# Mutating a nanobody against an RPAP2 homolog

The target is the RNA polymerase II subunit B1 CTD phosphatase RPAP2 homolog from Pichia kudriavzevii.

Target sequence, possibly a single domain: MTTVTVDDFKRLIHPLETHPLLTPKEANNLTYQIIELLMDKPCTSQLLQLLARYLTPQAYDALVEERIINHHCGYPLCPYSSSSIHDGEVNTVAKRLNMRAYYKTRYCSKRHYQCSEVFKRQLNSDALFMRVDLDREWFTEGSIENGIVLLEEEEGVVKSLNGLTID

Starting nanobody, numbered sequentially along the chain: QVQLVETGGGLVQAGGSLRLSCATSGFISGVLSEGWYRQAPGKERELVASIVKGDKLVYADSVKGRFTISRDNAKNTISLEMNSLKPDDTAVYYCNIYLESSGGEDNWGQGTQVTVSS

In silico complex, binder last:
Amino acid sequence: MTTVTVDDFKRLIHPLETHPLLTPKEANNLTYQIIELLMDKPCTSQLLQLLARYLTPQAYDALVEERIINHHCGYPLCPYSSSSIHDGEVNTVAKRLNMRAYYKTRYCSKRHYQCSEVFKRQLNSDALFMRVDLDREWFTEGSIENGIVLLEEEEGVVKSLNGLTID
Amino acid sequence: QVQLVETGGGLVQAGGSLRLSCATSGFISGVLSEGWYRQAPGKERELVASIVKGDKLVYADSVKGRFTISRDNAKNTISLEMNSLKPDDTAVYYCNIYLESSGGEDNWGQGTQVTVSS
Repeated sequence: MTTVTVDDFKRLIHPLETHPLLTPKEANNLTYQIIELLMDKPCTSQLLQLLARYLTPQAYDALVEERIINHHCGYPLCPYSSSSIHDGEVNTVAKRLNMRAYYKTRYCSKRHYQCSEVFKRQLNSDALFMRVDLDREWFTEGSIENGIVLLEEEEGVVKSLNGLTID
Repeated sequence: QVQLVETGGGLVQAGGSLRLSCATSGFISGVLSEGWYRQAPGKERELVASIVKGDKLVYADSVKGRFTISRDNAKNTISLEMNSLKPDDTAVYYCNIYLESSGGEDNWGQGTQVTVSS
């Protein structure tokens, strides 16, 4: 099992490094390449943060769907795979109500569904080809990726319980 | 059950300002994110501004520098201050709170119309 790193992603986008702006065709191709890279492998937290520079919410949904089709937990940090995760008919009622029936066949746990949703809600809706400064160094001060919050994969952190907080 | 009520929408001239307010009521525990989304005709609902884990402020690029999200814990309100409004900001604006608790995780208001005339 191979966890995809920022270095792996750097090799993928090397041909595009000198372009501060992508054409619509280049943007579509990069989106496909991100999905192919992560549809059946987990990634590091640093890579997921970095991908916020390149993903729209719709592209992220497509990645999650491709992971589920390949029997992987929808959350890209998660290495879990099982035939119990599978693409079934979309249950829009369960989705709107965040019911167990929706996330049980799509994520290994409710926590990873929540992690995935919190990540998605930080993504810019602007199309990738409309984004500027894609050629800036990664993880510099003020960069998008440094500001991405990833929810802890384990529940039960006592951070907000009764006003007492322990990290 | 969490209830969300938006106020402050309306018709405004380009360059004008509006302040949206979202009153929250009911039992609220474990807020994962909260904020404002909008939906223009023929488009999907999109993030405008949010507060993630009560701390991280997130803004759509199209509104950065013009919109400010805030939360008043004493009044249980989430506000969106909108300045320098453009016709492209015309949409129905929805308040959202995403909770950790089961059974009521994604909570939406009914929406308030914002119309910016040129």

All structures and binding effects described here are computed predictions, and none has been measured.

## CDR1 and CDR3 along the Gln114 helix

The first mutant of the nanobody, Leu99Ile/Glu105Gln, greatly underperforms the starting design in silico. Binder Leu99 only grazes target Gln114, whereas Glu105 forms a salt bridge with target Lys110 and a hydrogen bond with Gln114. The mutant has no reliable pose. Losing the charge is a plausible cause, but the two mutations are not separated. The starting design remains the template, the best design so far, on which each mutant is built.

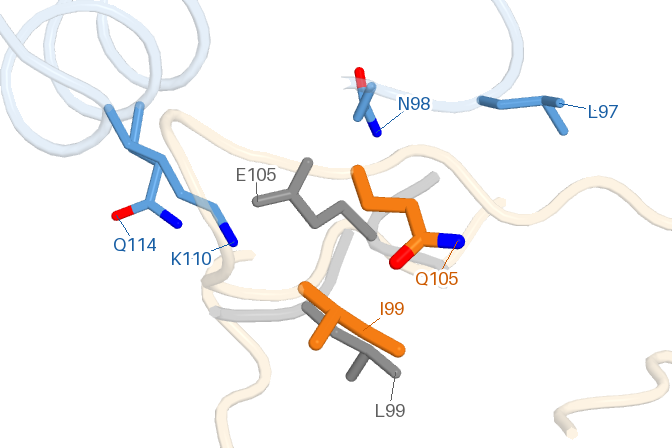
Leu99Ile/Glu105Gln overlaid on the template's pose, with old side chains in gray, new ones in orange, and target Asn98, Lys110 and Gln114 in blue. Here and below, any dashes link polar atoms that lie close in one sampled model; the text goes by what most predictions agree on, which may be fewer bonds.

Leu32Tyr is predicted to destabilize the complex severely. Binder Leu32 nestles against target Gln114, Val118 and Leu151. This largely nonpolar site may lack room for a longer, hydroxyl-bearing ring, although the mutant cannot be placed well enough to tell.

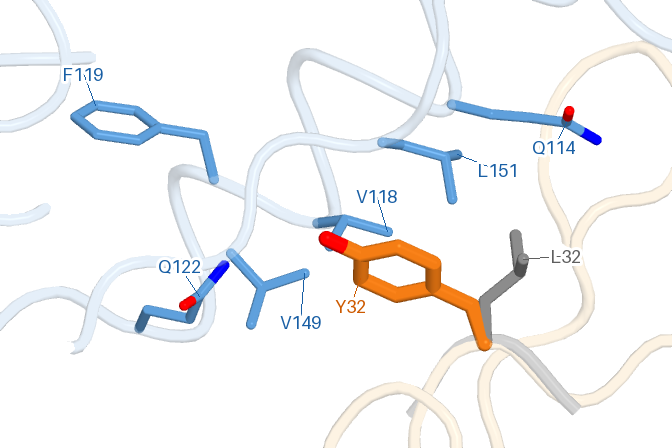
Leu32Tyr overlaid on the template's pose, near target Gln114, Val118 and Leu151.

Tyr98Trp is favored by the calculation and becomes the template. The indole keeps the tyrosine's contacts with target Glu117, Val118 and Arg121 and also reaches Gln114. The pose shifts, giving binder Ser33 a hydrogen bond to target Arg121 and costing binder Glu105 its salt bridge with Lys110. The broader packing may outweigh that loss.

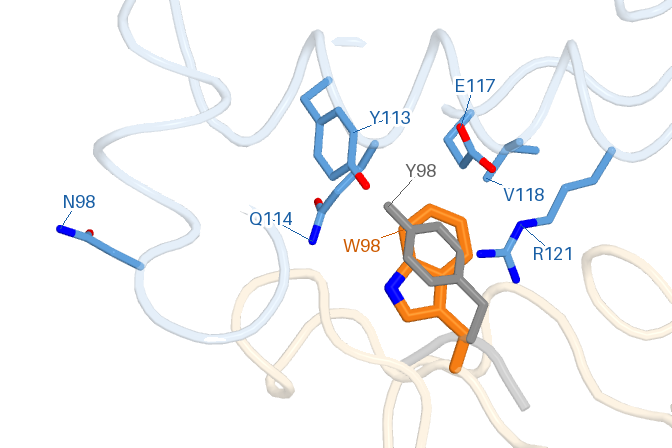
Tyr98Trp beside target Gln114, Glu117, Val118 and Arg121.

Val52Glu/Glu100Thr is expected to reduce affinity sharply, and no dependable pose emerges. In the template, binder Val52 rests on target Arg121 and Gln122, while binder Glu100 pairs with target Arg111. Either placing a charge at a packed position or removing the salt bridge could be responsible.

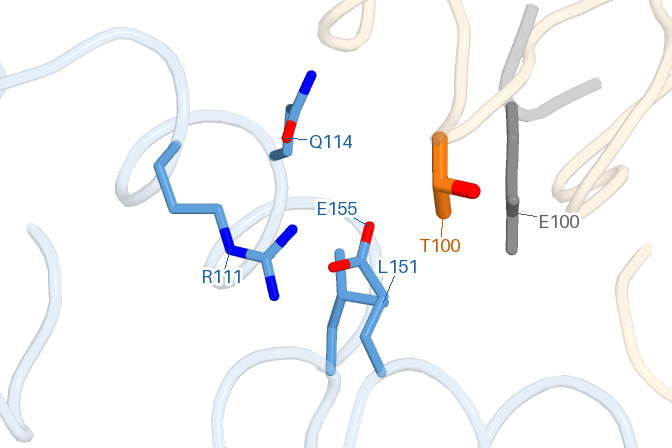
Glu100Thr with target Arg111, Gln114, Leu151 and Glu155.

Asn96Ser/Gly103Arg is computed to be unfavorable. Binder Asn96 and Gly103 only brush target Arg121 and Lys110, respectively, and neither replacement holds a steady contact. The nanobody adopts a different pose, and the local contacts do not explain the result.

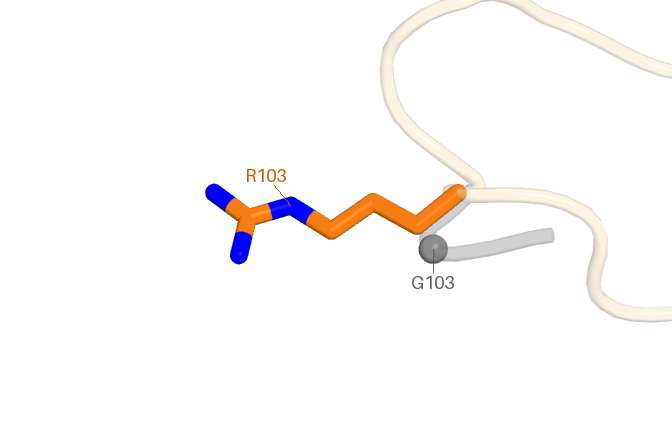
Gly103Arg with the template overlaid on the new pose and no target residue near enough to draw.

Asp55Gly/Trp98Leu outperforms the template in silico, and both mutations are carried forward. Binder Gly55 gives up a marginal contact with target Val149, and Leu98 packs more narrowly than tryptophan, against target Glu117 and Arg121. Binder Lys56 gains hydrogen bonds to target Gln122 and the Gly147 backbone, while binder Ser33 and Asp106 lose their bonds to Arg121. Glycine may let CDR2 settle, or leucine may fit the helix better, but neither can be credited alone.

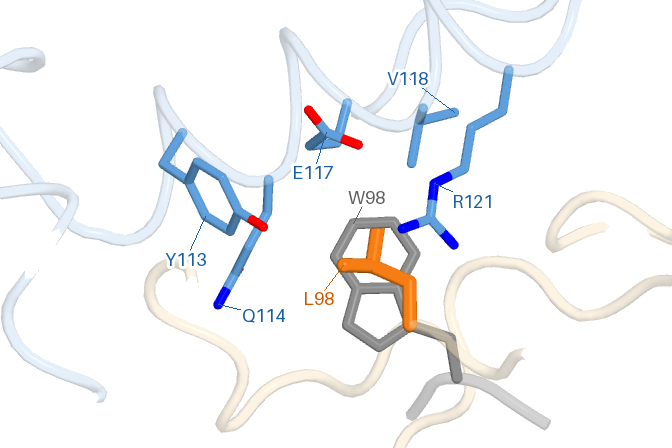
Trp98Leu beside target Gln114, Glu117, Val118 and Arg121.

The calculation strongly disfavors Leu98Phe. The ring adds contacts with target Tyr113, Gln114 and Val118, but the pose shifts. Binder Ser102 loses its backbone hydrogen bond to target Gln114, and binder Gly103 loses its bond to the backbone of target Tyr103. The extra packing seems to come at the expense of the seating of CDR3.

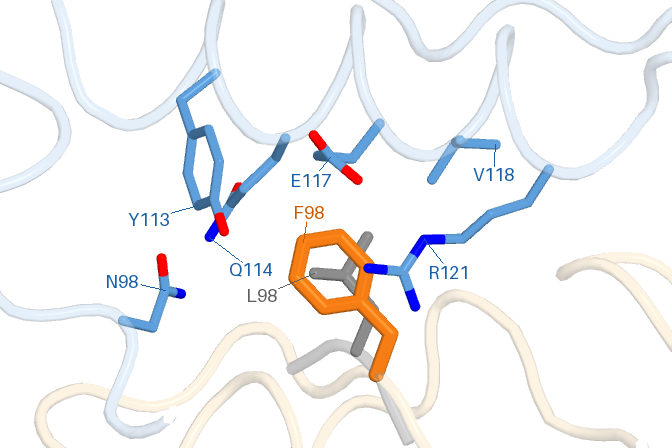
Leu98Phe among target Tyr113, Gln114, Glu117, Val118 and Arg121.

## The CDR3 tip and the neighboring loops

Ser101Arg/Glu105Asp underperforms by a wide margin in silico. In the current template, binder Glu105 lies against target Asn98 and forms a salt bridge with target Arg100. The shorter aspartate keeps the charge but scarcely reaches Arg100, and binder Arg101 finds no lasting partner. The backbone bonds of binder Ser102 and Gly103 also disappear. Reach may matter at position 105, though the arginine could share the blame.

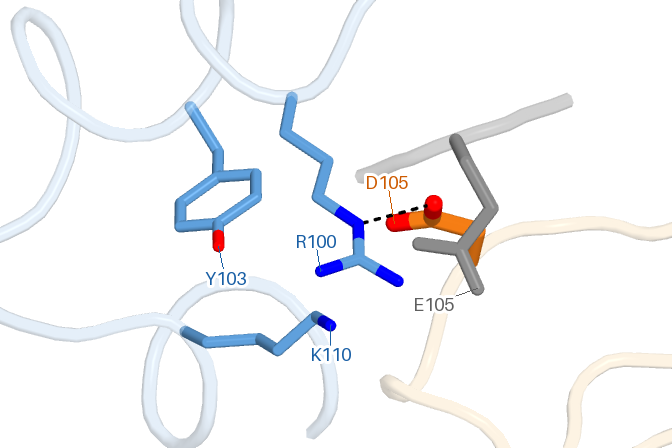
Glu105Asp near target Arg100, Tyr103 and Lys110, with the template overlaid on the new pose.

Val52Leu leaves predicted affinity essentially unchanged and is not retained. Binder Val52 touches target Gln122 and Val149, whereas leucine keeps only Gln122. Elsewhere, binder Ser101 gains a backbone hydrogen bond to target Lys110. The site appears to tolerate a slightly larger aliphatic group.

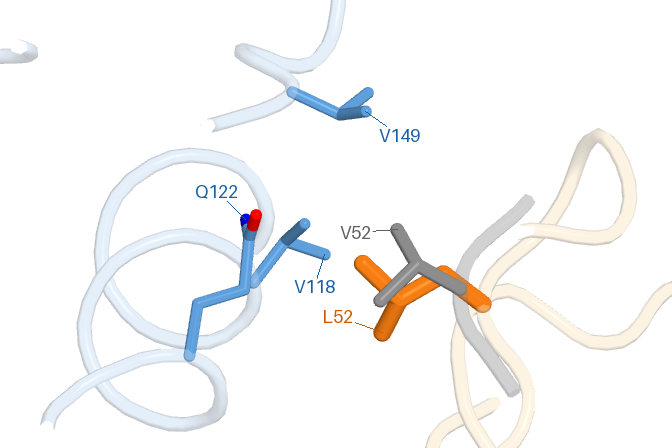
Val52Leu with target Val118, Gln122 and Val149.

Ser102Gln is computed to be highly unfavorable. The backbone hydrogen bond from binder Ser102 to target Gln114 gives way to a glancing contact, and neighboring Gly103 loses its bond to target Tyr103. Even where the backbone makes the contact, the side chain may determine whether the loop can take the necessary shape.

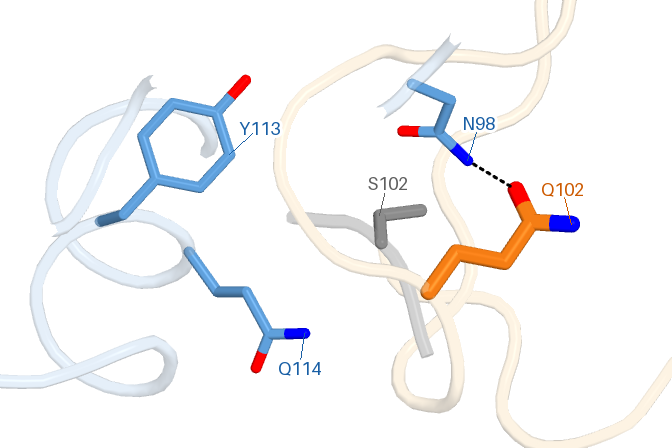
Ser102Gln near target Asn98, Tyr113 and Gln114.

Ser33Asp is neutral in the calculation, so the template keeps serine. Aspartate turns a faint contact with target Arg121 into a salt bridge. However, binder Glu105 loses its salt bridge to target Arg100, and binder Leu98 no longer packs against target Glu117. The gain and the losses probably offset each other.

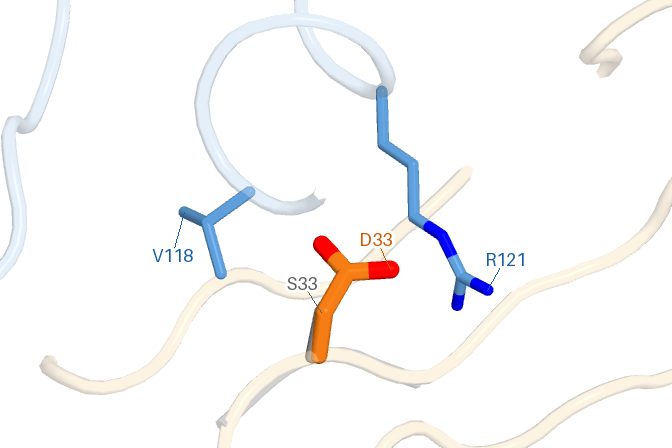
Ser33Asp beside target Val118 and Arg121.

A large drop in affinity is expected for Ser102Asn. Although shorter than glutamine, asparagine also forfeits the backbone bond to target Gln114 and merely skims target Lys110. Binder Gly103 again loses its bond to target Tyr103, suggesting that even modest enlargement disturbs this turn.

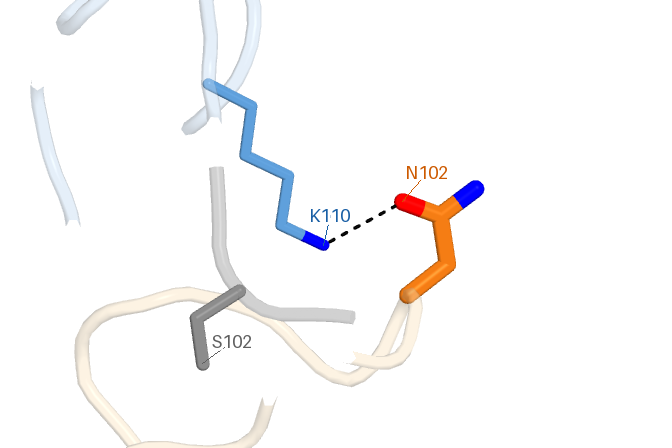
Ser102Asn near target Lys110, with the template overlaid on the new pose.

## CDR3 between the Arg100 loop and the Gln114 helix

Asn96Arg/Gly104Asp is strongly disfavored by the calculation. Binder Asn96 hydrogen-bonds to target Arg121; arginine instead pairs with target Glu117 but brings its positive charge close to Arg121. Binder Asp104 packs against target Met99 and Tyr103, where glycine made only light contacts, and the backbone bonds of binder Ser102 and Gly103 are lost. Charge repulsion, reduced loop flexibility or both may be at work.

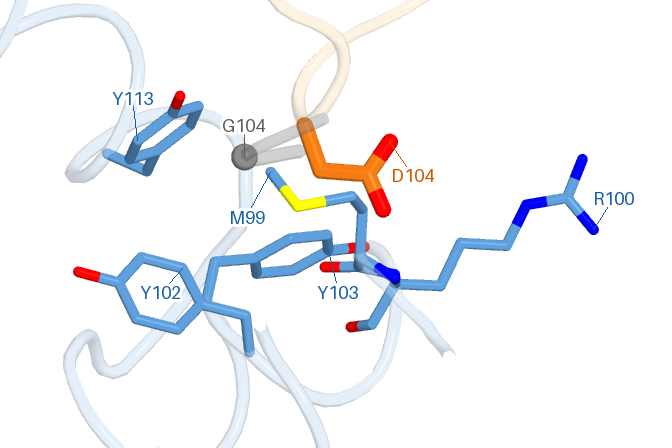
Gly104Asp among target Met99, Arg100, Tyr102, Tyr103 and Tyr113.

Glu105Gly is predicted to destabilize the complex. Removing the side chain eliminates the salt bridge with target Arg100 and leaves only a slight contact with target Asn98. The backbone bonds at the CDR3 tip vanish too, so the glutamate may help hold the loop in place.

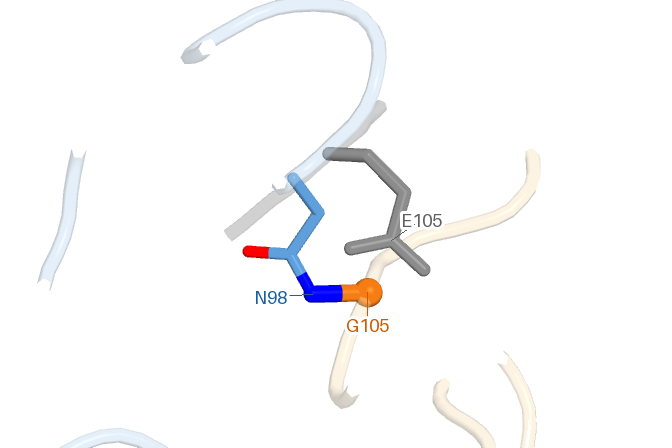
Glu105Gly near target Asn98, with the template overlaid on the new pose.

In silico, Asp106Phe falls far short of the template. Binder Asp106 makes a salt bridge with target Lys95 and a backbone hydrogen bond to target Asn98. Phenylalanine exchanges these for packing against target Asn98 and Tyr113, and in the shifted pose binder Leu98 loses its hold on target Glu117 and Arg121. Nonpolar bulk appears to be a poor substitute for this charge pair.

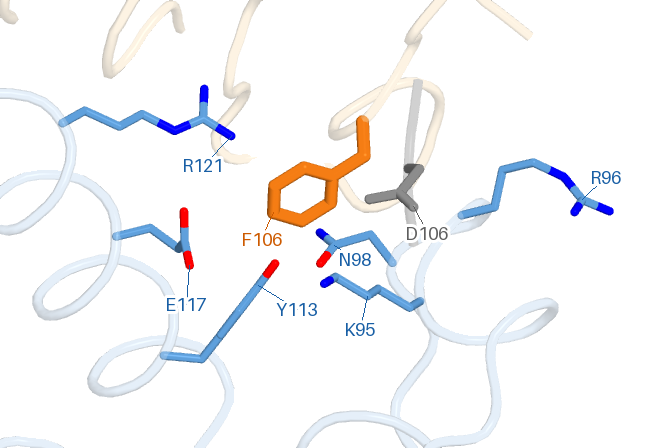
Asp106Phe with target Lys95, Asn98, Tyr113, Glu117 and Arg121.

Ser102Lys is expected to reduce affinity greatly. Lysine makes no persistent target contact, and the binder's backbone bonds to target Gln114 and Tyr103 are again missing. Together with glutamine and asparagine, this points to a need for a small residue at binder position 102.

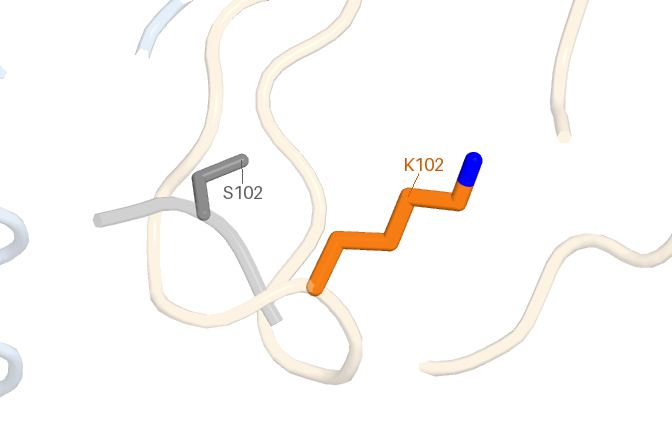
Ser102Lys with the template overlaid on the new pose and no target residue within drawing range.

Ser101Trp/Gly103Phe is computed to be very unfavorable. Binder Phe103 leans on target Arg100 and Lys110 but lacks glycine's backbone bond to target Tyr103. Binder Glu100, Trp101 and Ser102 now make backbone hydrogen bonds to Lys110, while Ser102 lets go of target Gln114. The rearranged contacts apparently fail to compensate, and the effect cannot be assigned to either ring.

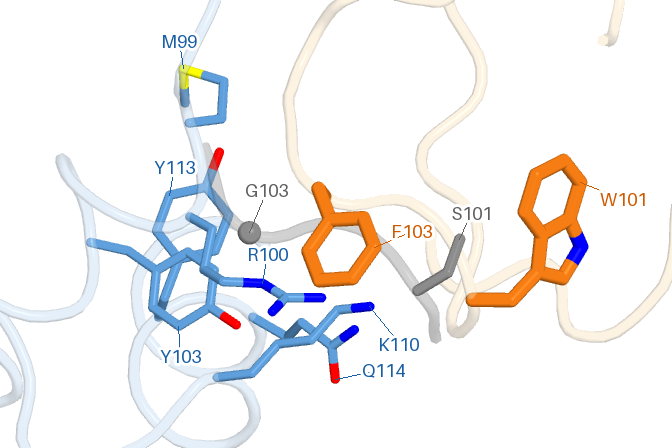
Ser101Trp/Gly103Phe among target Arg100, Tyr103, Lys110 and Gln114.

Leu98Ile is predicted to destabilize the complex severely. Binder Leu98 sits against target Glu117 and Arg121, yet its isomer yields no trustworthy pose. Since their sizes match, branching next to the backbone may be the difficulty, though there are no contacts to confirm this.

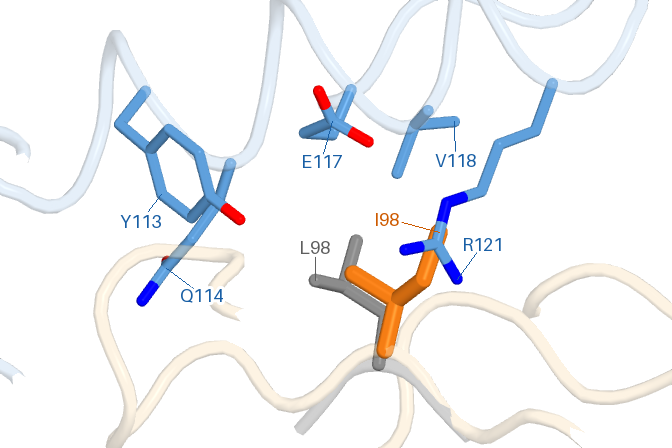
Leu98Ile overlaid on the template's pose, near target Gln114, Glu117, Val118 and Arg121.

## The whole interface

The best design overall carries Asp55Gly/Tyr98Leu relative to the starting nanobody. It far outperforms the start in silico, and its interface is predicted with confidence.

Final sequence: QVQLVETGGGLVQAGGSLRLSCATSGFISGVLSEGWYRQAPGKERELVASIVKGGKLVYADSVKGRFTISRDNAKNTISLEMNSLKPDDTAVYYCNILLESSGGEDNWGQGTQVTVSS

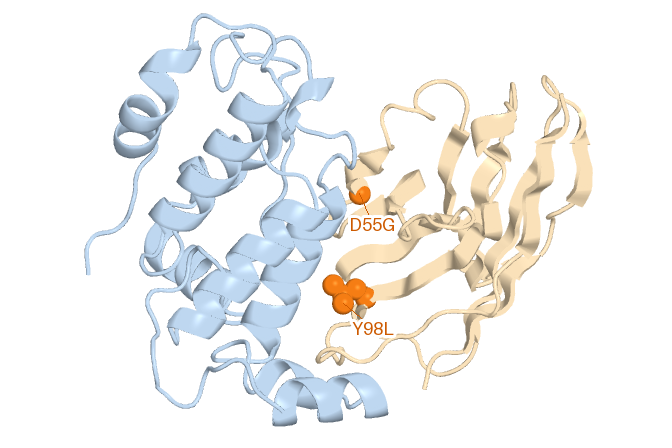
The final complex, with the target in pale blue, the binder in pale orange and the Asp55Gly/Tyr98Leu positions as orange spheres.

The predictions favor a binder with aliphatic packing along the target's Gln114 helix. Binder Leu32 meets target Gln114 and Leu151, Leu98 meets target Glu117 and Arg121, and valine or leucine at 52 meets target Gln122. Tryptophan improves on tyrosine at 98, but leucine together with Gly55 does better still. Nearby, binder Lys56 hydrogen-bonds to target Gln122 and Gly147, and binder Asn96 to target Arg121.

In CDR3, the predictions favor acidic side chains facing the target's basic ones: binder Glu100 with Arg111, Glu105 with Arg100, and Asp106 with Lys95. They also favor a small tip, where binder Ser102 and Gly103 bond through their backbones to target Gln114 and Tyr103.

The changes to avoid, by these predictions, are tyrosine at binder position 32, phenylalanine or isoleucine at 98, larger residues at 102, and loss of the acids at 105 or 106. Added packing or a new salt bridge brings no net predicted benefit in any mutant that loses the backbone bonds of the CDR3 tip.